Shaping a minibinder against a Tox-PL-2 domain-containing protein

The starting design is a 64-residue minibinder that sits with two helices against its target, a Tox-PL-2 domain-containing protein from Cyanophyceae.

Target sequence: MDKSWSNDEIRQQIAQVANRFGLFECDACSLAIKEFLIQKNIQGKQIKLYTGNAKGKYGNIYHDSLGRNIATNGRHEGISVNIGGQEIVFDNINHEGISREHWIANLYCLALDLGGDWEVTEIEF

Starting design: LSFRLDFDAYVRAIRKLRQRANNPDLTPEARAHAEDLIRQLFAEYEEQGEDADEIEAELELSSR

Predicted structure:
Amino acid sequence: MDKSWSNDEIRQQIAQVANRFGLFECDACSLAIKEFLIQKNIQGKQIKLYTGNAKGKYGNIYHDSLGRNIATNGRHEGISVNIGGQEIVFDNINHEGISREHWIANLYCLALDLGGDWEVTEIEF
Amino acid sequence: LSFRLDFDAYVRAIRKLRQRANNPDLTPEARAHAEDLIRQLFAEYEEQGEDADEIEAELELSSR
């Protein structure tokens, strides 16, 4: 580990891991990225989002840019890494990474319009 | 969340969904999805034995 990676190299390597995953595979994607980063001694966070115990349509997470639901159990997750001084989030949808602000902004859940907020769990590694 | 929402919750949700349905920064698909959810919420409210005109009246007052 004597050689630092460029920001582009780190981002590209994470994207290669994330590219193996698709819709409804957010947990497997997060685990694979986390294991890759730990093996490379790169610190990050697992970020889990939850809408609470909402049922039916109230637990669907709709992704504005994809135009479809990406979850039906009110749960989604991704991995954040600080790259070049900026927090970048990678998930099974944003393989190349996206800002946390935009990551959240793409996610619509009806349960949150009823007065709730995302329940956020962050696990550092 | 319980499976039964009160009147204020329906009004709040439908108001926000109408903002989404009219948001030019969203795709046509996302706006259509919001419109579909609005229809579902009105239907759900009426299935509870309530009068959906109450929701519409409240939304009209808050838009004036």

All structures and outcomes here are computed predictions, not laboratory measurements.

On binder helix 1, R12 and K16 meet target L114 and D113, L17 rests on Y108 and L110, and R20 forms a salt bridge with D64. On helix 2, E29 and H33 meet target Y62, while Q40, L41 and E44 gather around K57 and Y58. The binder's N-terminal loop and the loop between the helices also reach the target.

Trial 1. The binder changes are F3->Y and A9->G. F3, in the N-terminal loop, lies against target K55, and A9 on helix 1 grazes target L114. This pair tends to leave predicted binding alone. Y3 finds no lasting partner and G9 still grazes L114, so the K55 contact probably matters little. The starting design remains the running best.

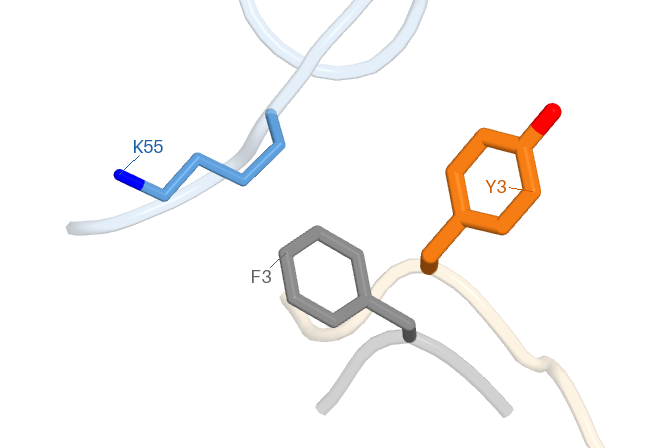
F3->Y beside target K55, with the old side chain gray, the new one orange and target residues blue. Each close-up shows one of several predicted models, with close polar atoms joined by dashes; a bond that most other predictions lack is treated as absent in the text.

Trial 2. L1->Q alters the binder's first residue, which has no settled contact with the target. Summary for L1->Q: a neutral change in predicted binding. Glutamine makes no steady contact either, which likely explains the indifference.

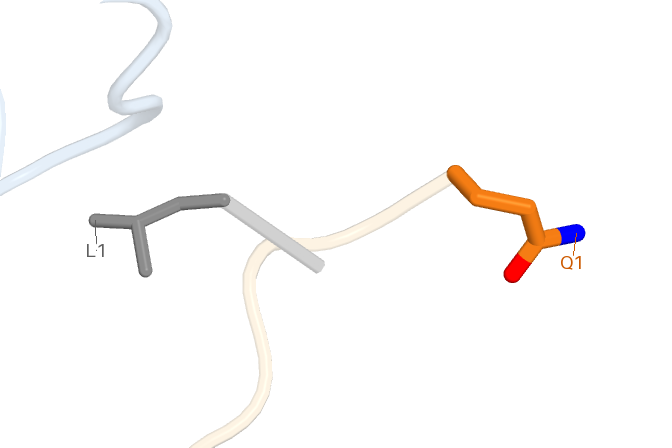
L1->Q, with the old binder overlaid on the new pose and no target residue near enough to draw.

Trial 3. L17->F enlarges the helix 1 residue resting on target Y108 and L110. In this variant, the modelled bond with the target is far weaker than in the running best. No reliable placement of the binder emerges; the rigid ring may be too bulky for the space leucine fills.

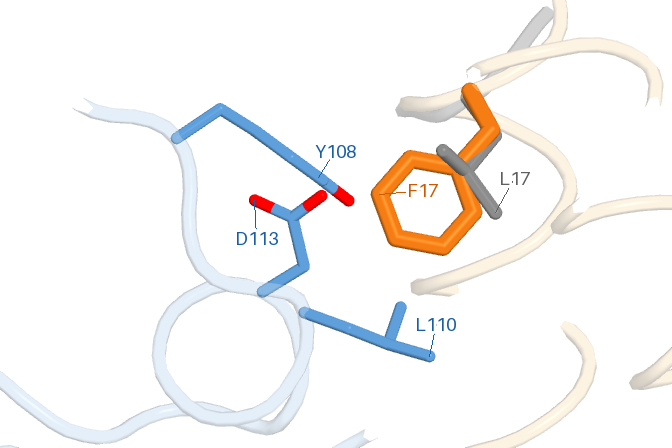
L17->F, overlaid on the earlier design's pose, with target Y108, L110 and D113.

Trial 4. In the loop between the helices, binder T27 only brushes target D64. Consider T27->I, which tends to improve predicted binding. Isoleucine lightly touches the target stretch from D64 to G67, and nearby binder A30 now rests on target Y62 and hydrogen-bonds to it through the backbone. The larger, nonpolar side chain may help seat the start of helix 2. This variant becomes the running best.

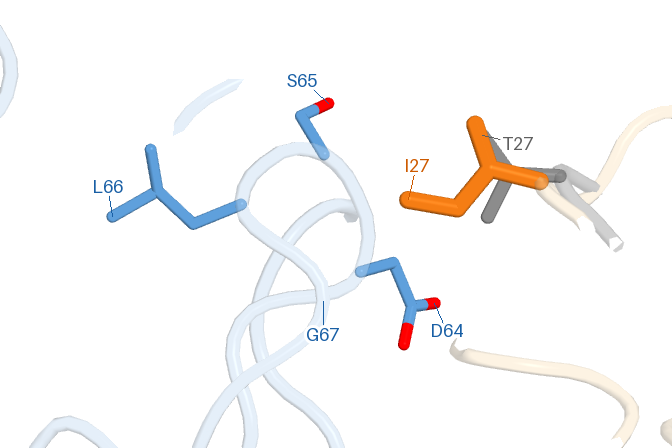
T27->I with target D64, S65, L66 and G67.

Trial 5. F3->Y now comes alone, in a design where F3 has no steady target partner. Summary for F3->Y: predicted to be neutral. Tyrosine is equally unattached, so its added hydroxyl seems to offer nothing here.

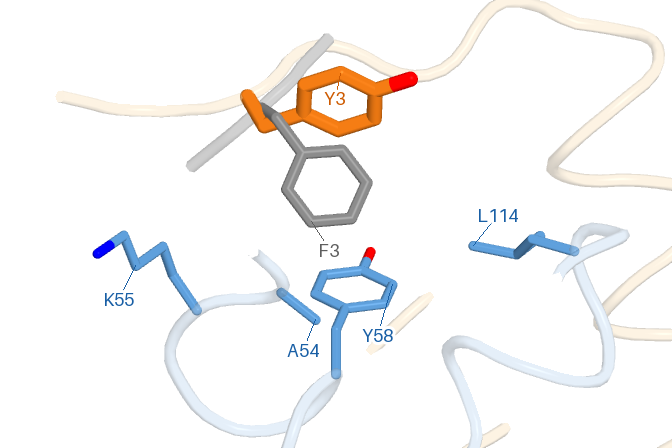
F3->Y with target A54, K55, Y58 and L114.

Trial 6. L1->Q returns, with binder L1 now lying against target K55. In this variant, binding is expected to be about as strong as in the running best. The K55 contact goes, as does binder A30's hydrogen bond to target Y62, suggesting that neither is essential.

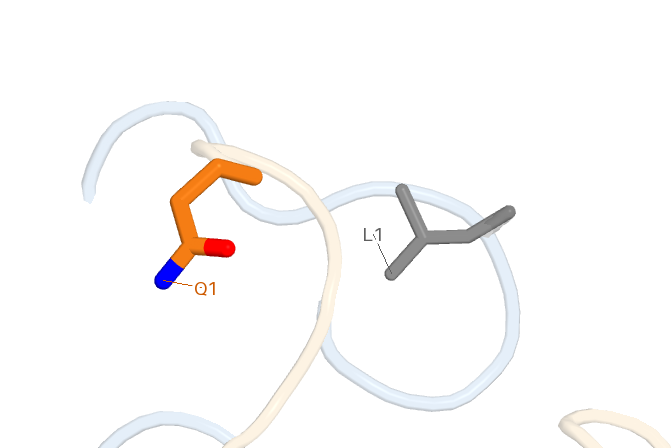
L1->Q, with the old binder superimposed on the new pose and no target residue in range.

Trial 7. On helix 2, binder L37 skims target K57 and Y108. Consider L37->M, which tends to worsen predicted binding. Methionine skims target L110 instead. Such faint contacts do not explain the decline.

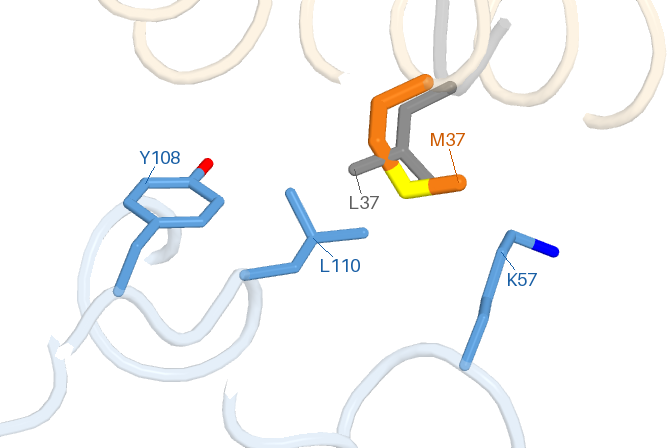
L37->M with target K57, Y108 and L110.

Trial 8. L17->V and E44->M come together. Binder L17 rests on target Y108, while E44 forms a salt bridge with target K57 and both hydrogen-bonds to and leans on Y58. Summary for the pair: a large predicted setback. The binder has no dependable pose. Shortening a hydrophobic side chain while removing a charge may loosen both helices, but this trial cannot divide the blame.

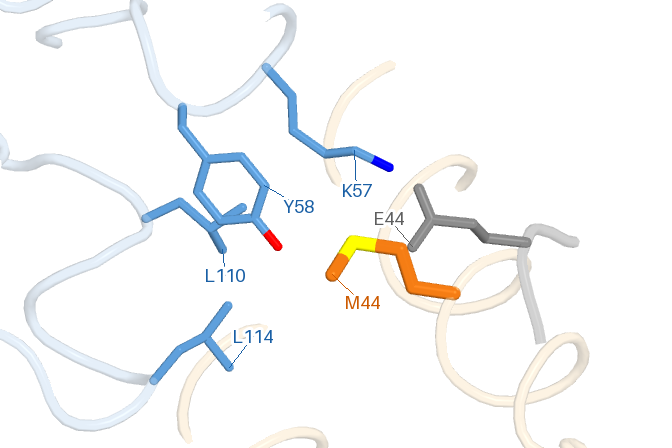
E44->M with target K57, Y58, L110 and L114.

Trial 9. L1->F puts an aromatic ring where leucine meets target K55. In this variant, the computed bond with the target is about as strong as in the running best. Like glutamine, phenylalanine holds no contact, which fits a mobile chain end that contributes little.

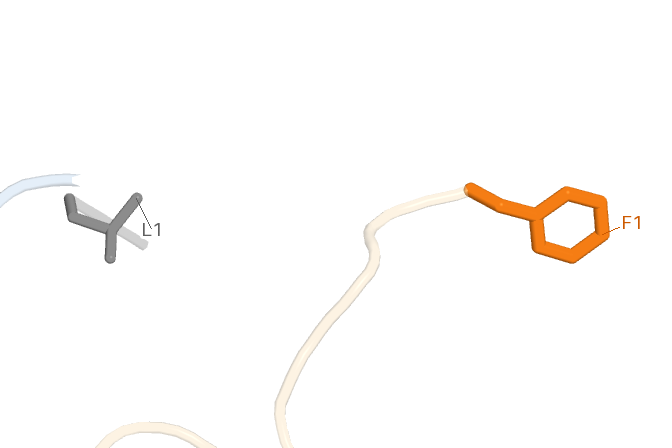
L1->F, with the old binder overlaid on the new pose and no target residue close enough to show.

Trial 10. Binder A30 sits against target Y62 and makes a backbone hydrogen bond to it. Consider A30->N, which tends to worsen predicted binding greatly. Asparagine touches and hydrogen-bonds to both target Y62 and D64, the latter at its backbone. Yet binder L26 leaves D64, and L41 and E44 no longer press on target Y58. The larger side chain plausibly displaces helix 2, costing more than its local bonds repay.

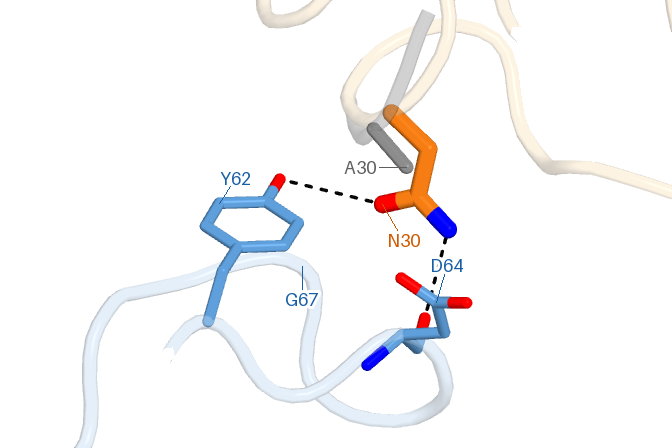
A30->N with target Y62, D64 and G67.

Trial 11. E44->F replaces the glutamate that pairs with target K57 and hydrogen-bonds to Y58. Summary for E44->F: a predicted setback. The ring lies against K57 but can make neither polar bond, the likely cost. Binder L5 and A30 also lose target Y58 and Y62, respectively. New contacts from binder A13 to D113 and Q40 to K57 do not compensate.

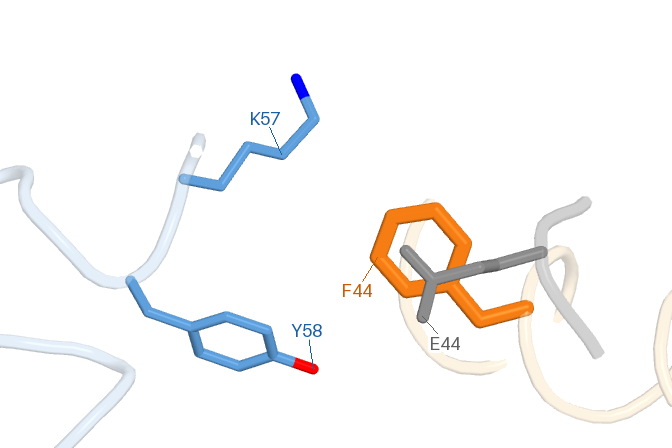
E44->F with target K57 and Y58.

Trial 12. E44->M, this time alone, changes the same partner of target K57 and Y58. In this variant, modelled binding is weaker than in the running best. Methionine still touches Y58, and binder Q40 gains a hydrogen bond to K57, but binder L5 and L41 lose Y58. Both nonpolar replacements thus point to the value of the carboxylate. The steeper fall in trial 8 suggests that L17->V adds harm there.

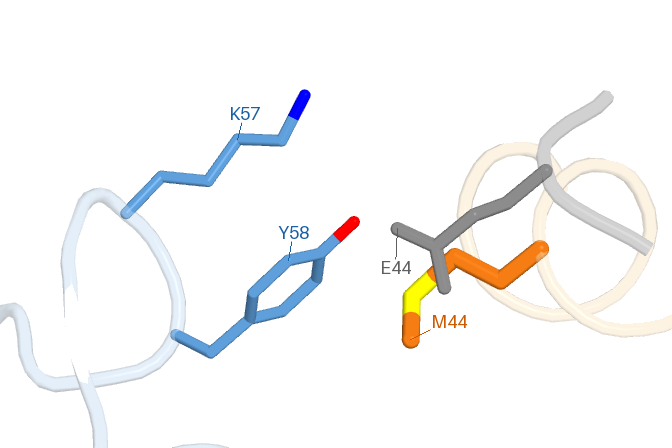
E44->M with target K57 and Y58.

Trial 13. Binder L17 offers a nonpolar surface to target Y108. Consider L17->K, which tends to worsen predicted binding sharply. Lysine hydrogen-bonds to Y108, touches L110 and forms a salt bridge with D113. Binder H33 and L37 also reach Y108, while L41 loses target Y58. The new bonds look attractive, but stripping water from a charge in this largely hydrophobic patch probably costs more.

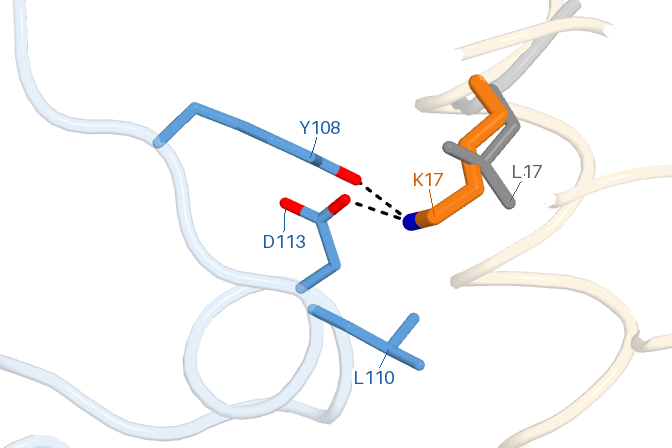
L17->K with target Y108, L110 and D113.

Trial 14. Y10->M accompanies I27->H. Binder Y10, on helix 1, grazes target Y58, and I27 brushes target D64 through G67. Summary for the pair: a large predicted setback. M10 has no steady contact, H27 brushes only D64 and S65, and binder L5, L41 and E44 all stop pressing on Y58. Y10 may brace that cluster, although neither change is tested alone.

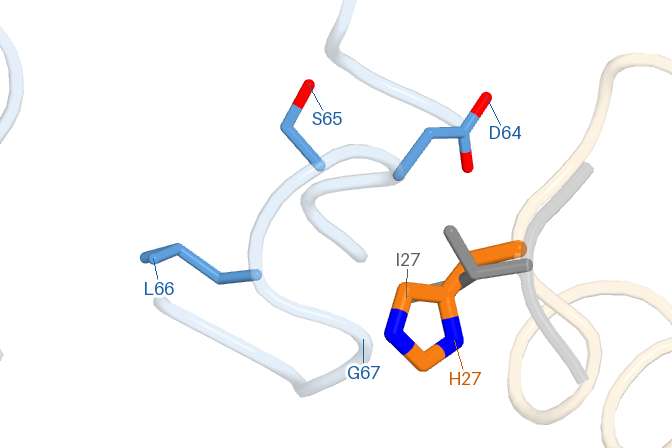
I27->H with target D64, S65, L66 and G67.

Trial 15. A9->G and R12->Y both alter helix 1, where A9 lightly touches target L114 and R12 skims D113 and L114. In this variant, the predicted bond with the target is stronger than in the running best. G9 loses its contact, while Y12 settles on L114, plausibly because a ring suits that nonpolar side chain. Binder K16 gains a salt bridge to D113 and I27 closes on target S65, though L5 leaves L114 and L41 leaves L110. Both changes join I27 in the new running best.

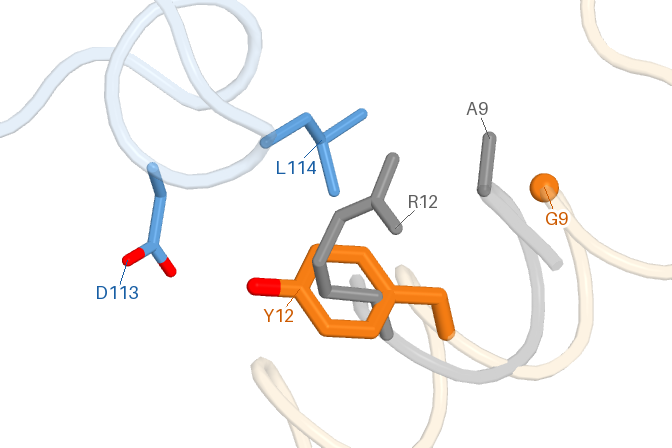
R12->Y and A9->G with target D113 and L114.

Trial 16. Binder S2 hydrogen-bonds to the backbone of target N53, and I27 rests on target S65. Consider S2->Y with I27->F, which tends to worsen predicted binding. Y2 holds no contact, and F27 keeps S65 while neighboring L26 loses target D64. Either the missing hydrogen bond or crowding in the loop could be responsible.

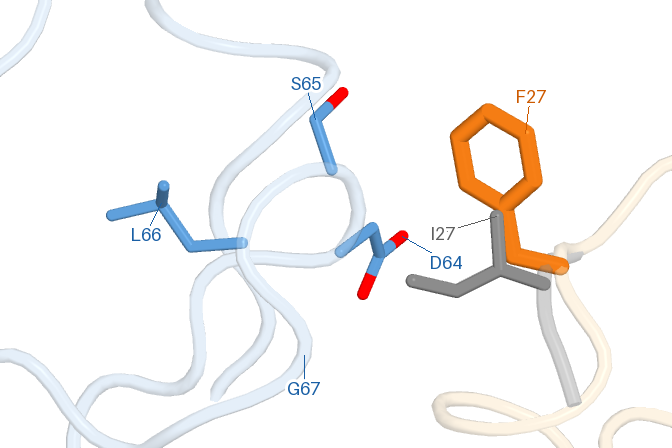
I27->F with target D64, S65, L66 and G67.

Trial 17. A13->D and A30->V replace binder alanines that lie against target L114 and Y62, respectively. Summary for the pair: a severe predicted setback. The binder's placement becomes uncertain. A charge beside leucine and a branched side chain in a tight spot are both plausible causes, and both new residues favor helices less than alanine does.

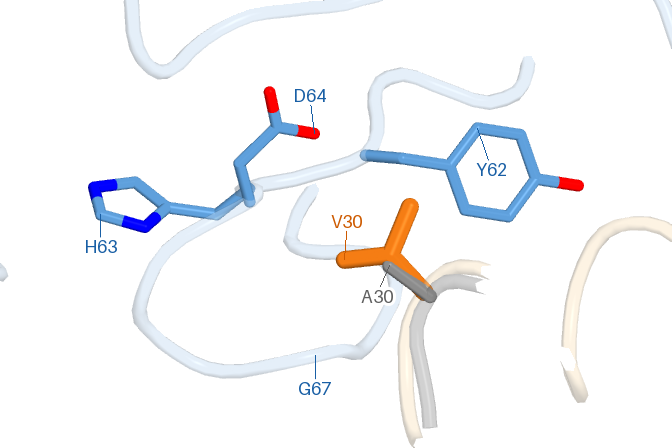
A30->V with target Y62, H63, D64 and G67.

Trial 18. I27->L comes with E29->R. Binder I27 touches target S65, and E29 makes a backbone hydrogen bond to target Y62. In this variant, binding is expected to be weaker than in the running best. Both contacts survive and R29 reaches target G67, but binder A30 loses its hold on Y62. Either change may shift the start of helix 2.

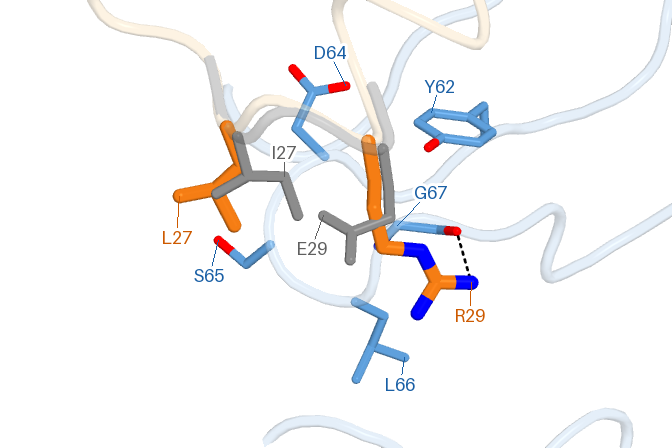
E29->R and I27->L with target Y62 and D64 through G67.

Trial 19. Binder Y12 lies on target L114 and I27 on target S65. Consider Y12->R with I27->T, a return to the original residues, which tends to worsen predicted binding greatly. R12 touches L114 and hydrogen-bonds to the D113 backbone, while T27 merely brushes target D64. Binder L5 and L41 regain L114 and L110, but A13 leaves L114, L26 leaves D64, and K16 loses its salt bridge. Only G9 now differs from the start, which suggests that Y12 and I27 together account for the earlier gains.

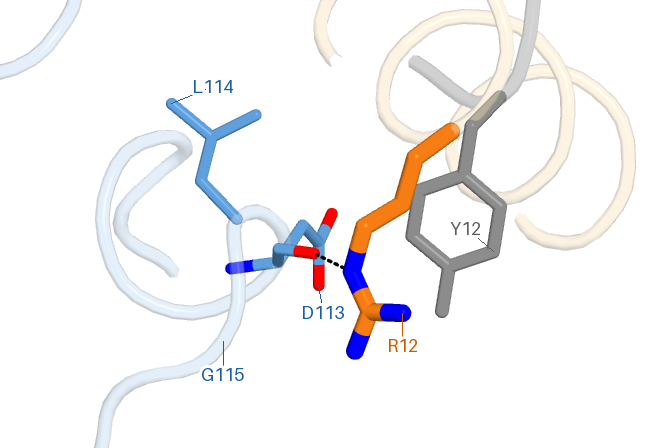
Y12->R with target D113, L114 and G115.

The overall best is the design from trial 15, carrying A9->G, R12->Y and T27->I. It is predicted to bind far better than the start, with a confidently modelled interface.

Final design: LSFRLDFDGYVYAIRKLRQRANNPDLIPEARAHAEDLIRQLFAEYEEQGEDADEIEAELELSSR

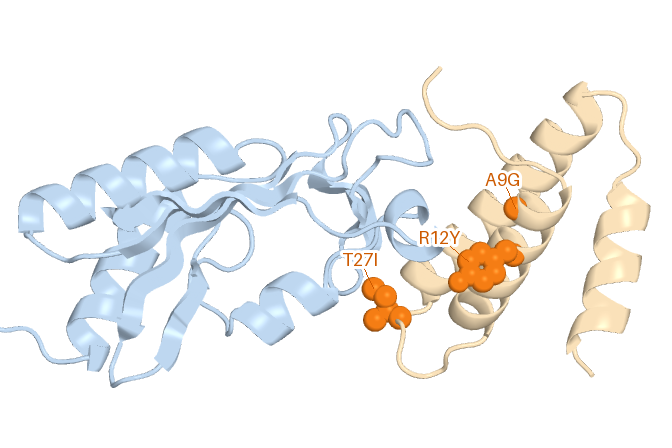
The final complex, with the target pale blue, the binder pale orange and side chains that differ from the start as orange spheres.

The predictions favor a binder that covers target Y108, L110 and L114 with nonpolar side chains of fitting size. On helix 1, that means leucine at 17, where phenylalanine and lysine both fare very poorly, and probably tyrosine at 12 and alanine at 13. Charged partners border this patch: binder E44 for target K57 and Y58, K16 for D113, and R20 for D64. Of these only E44 is varied, and nonpolar replacements are disfavored.

Along target Y62 to G67, the predictions favor isoleucine at binder position 27 and a small residue, alanine, at 30. Leucine is preferred to methionine at 37, while positions 1 and 3 tolerate the changes tried. The main things to avoid are extra bulk at 17 or 30, charge in the hydrophobic patch, and changes that win a local hydrogen bond while loosening the packing around target Y58.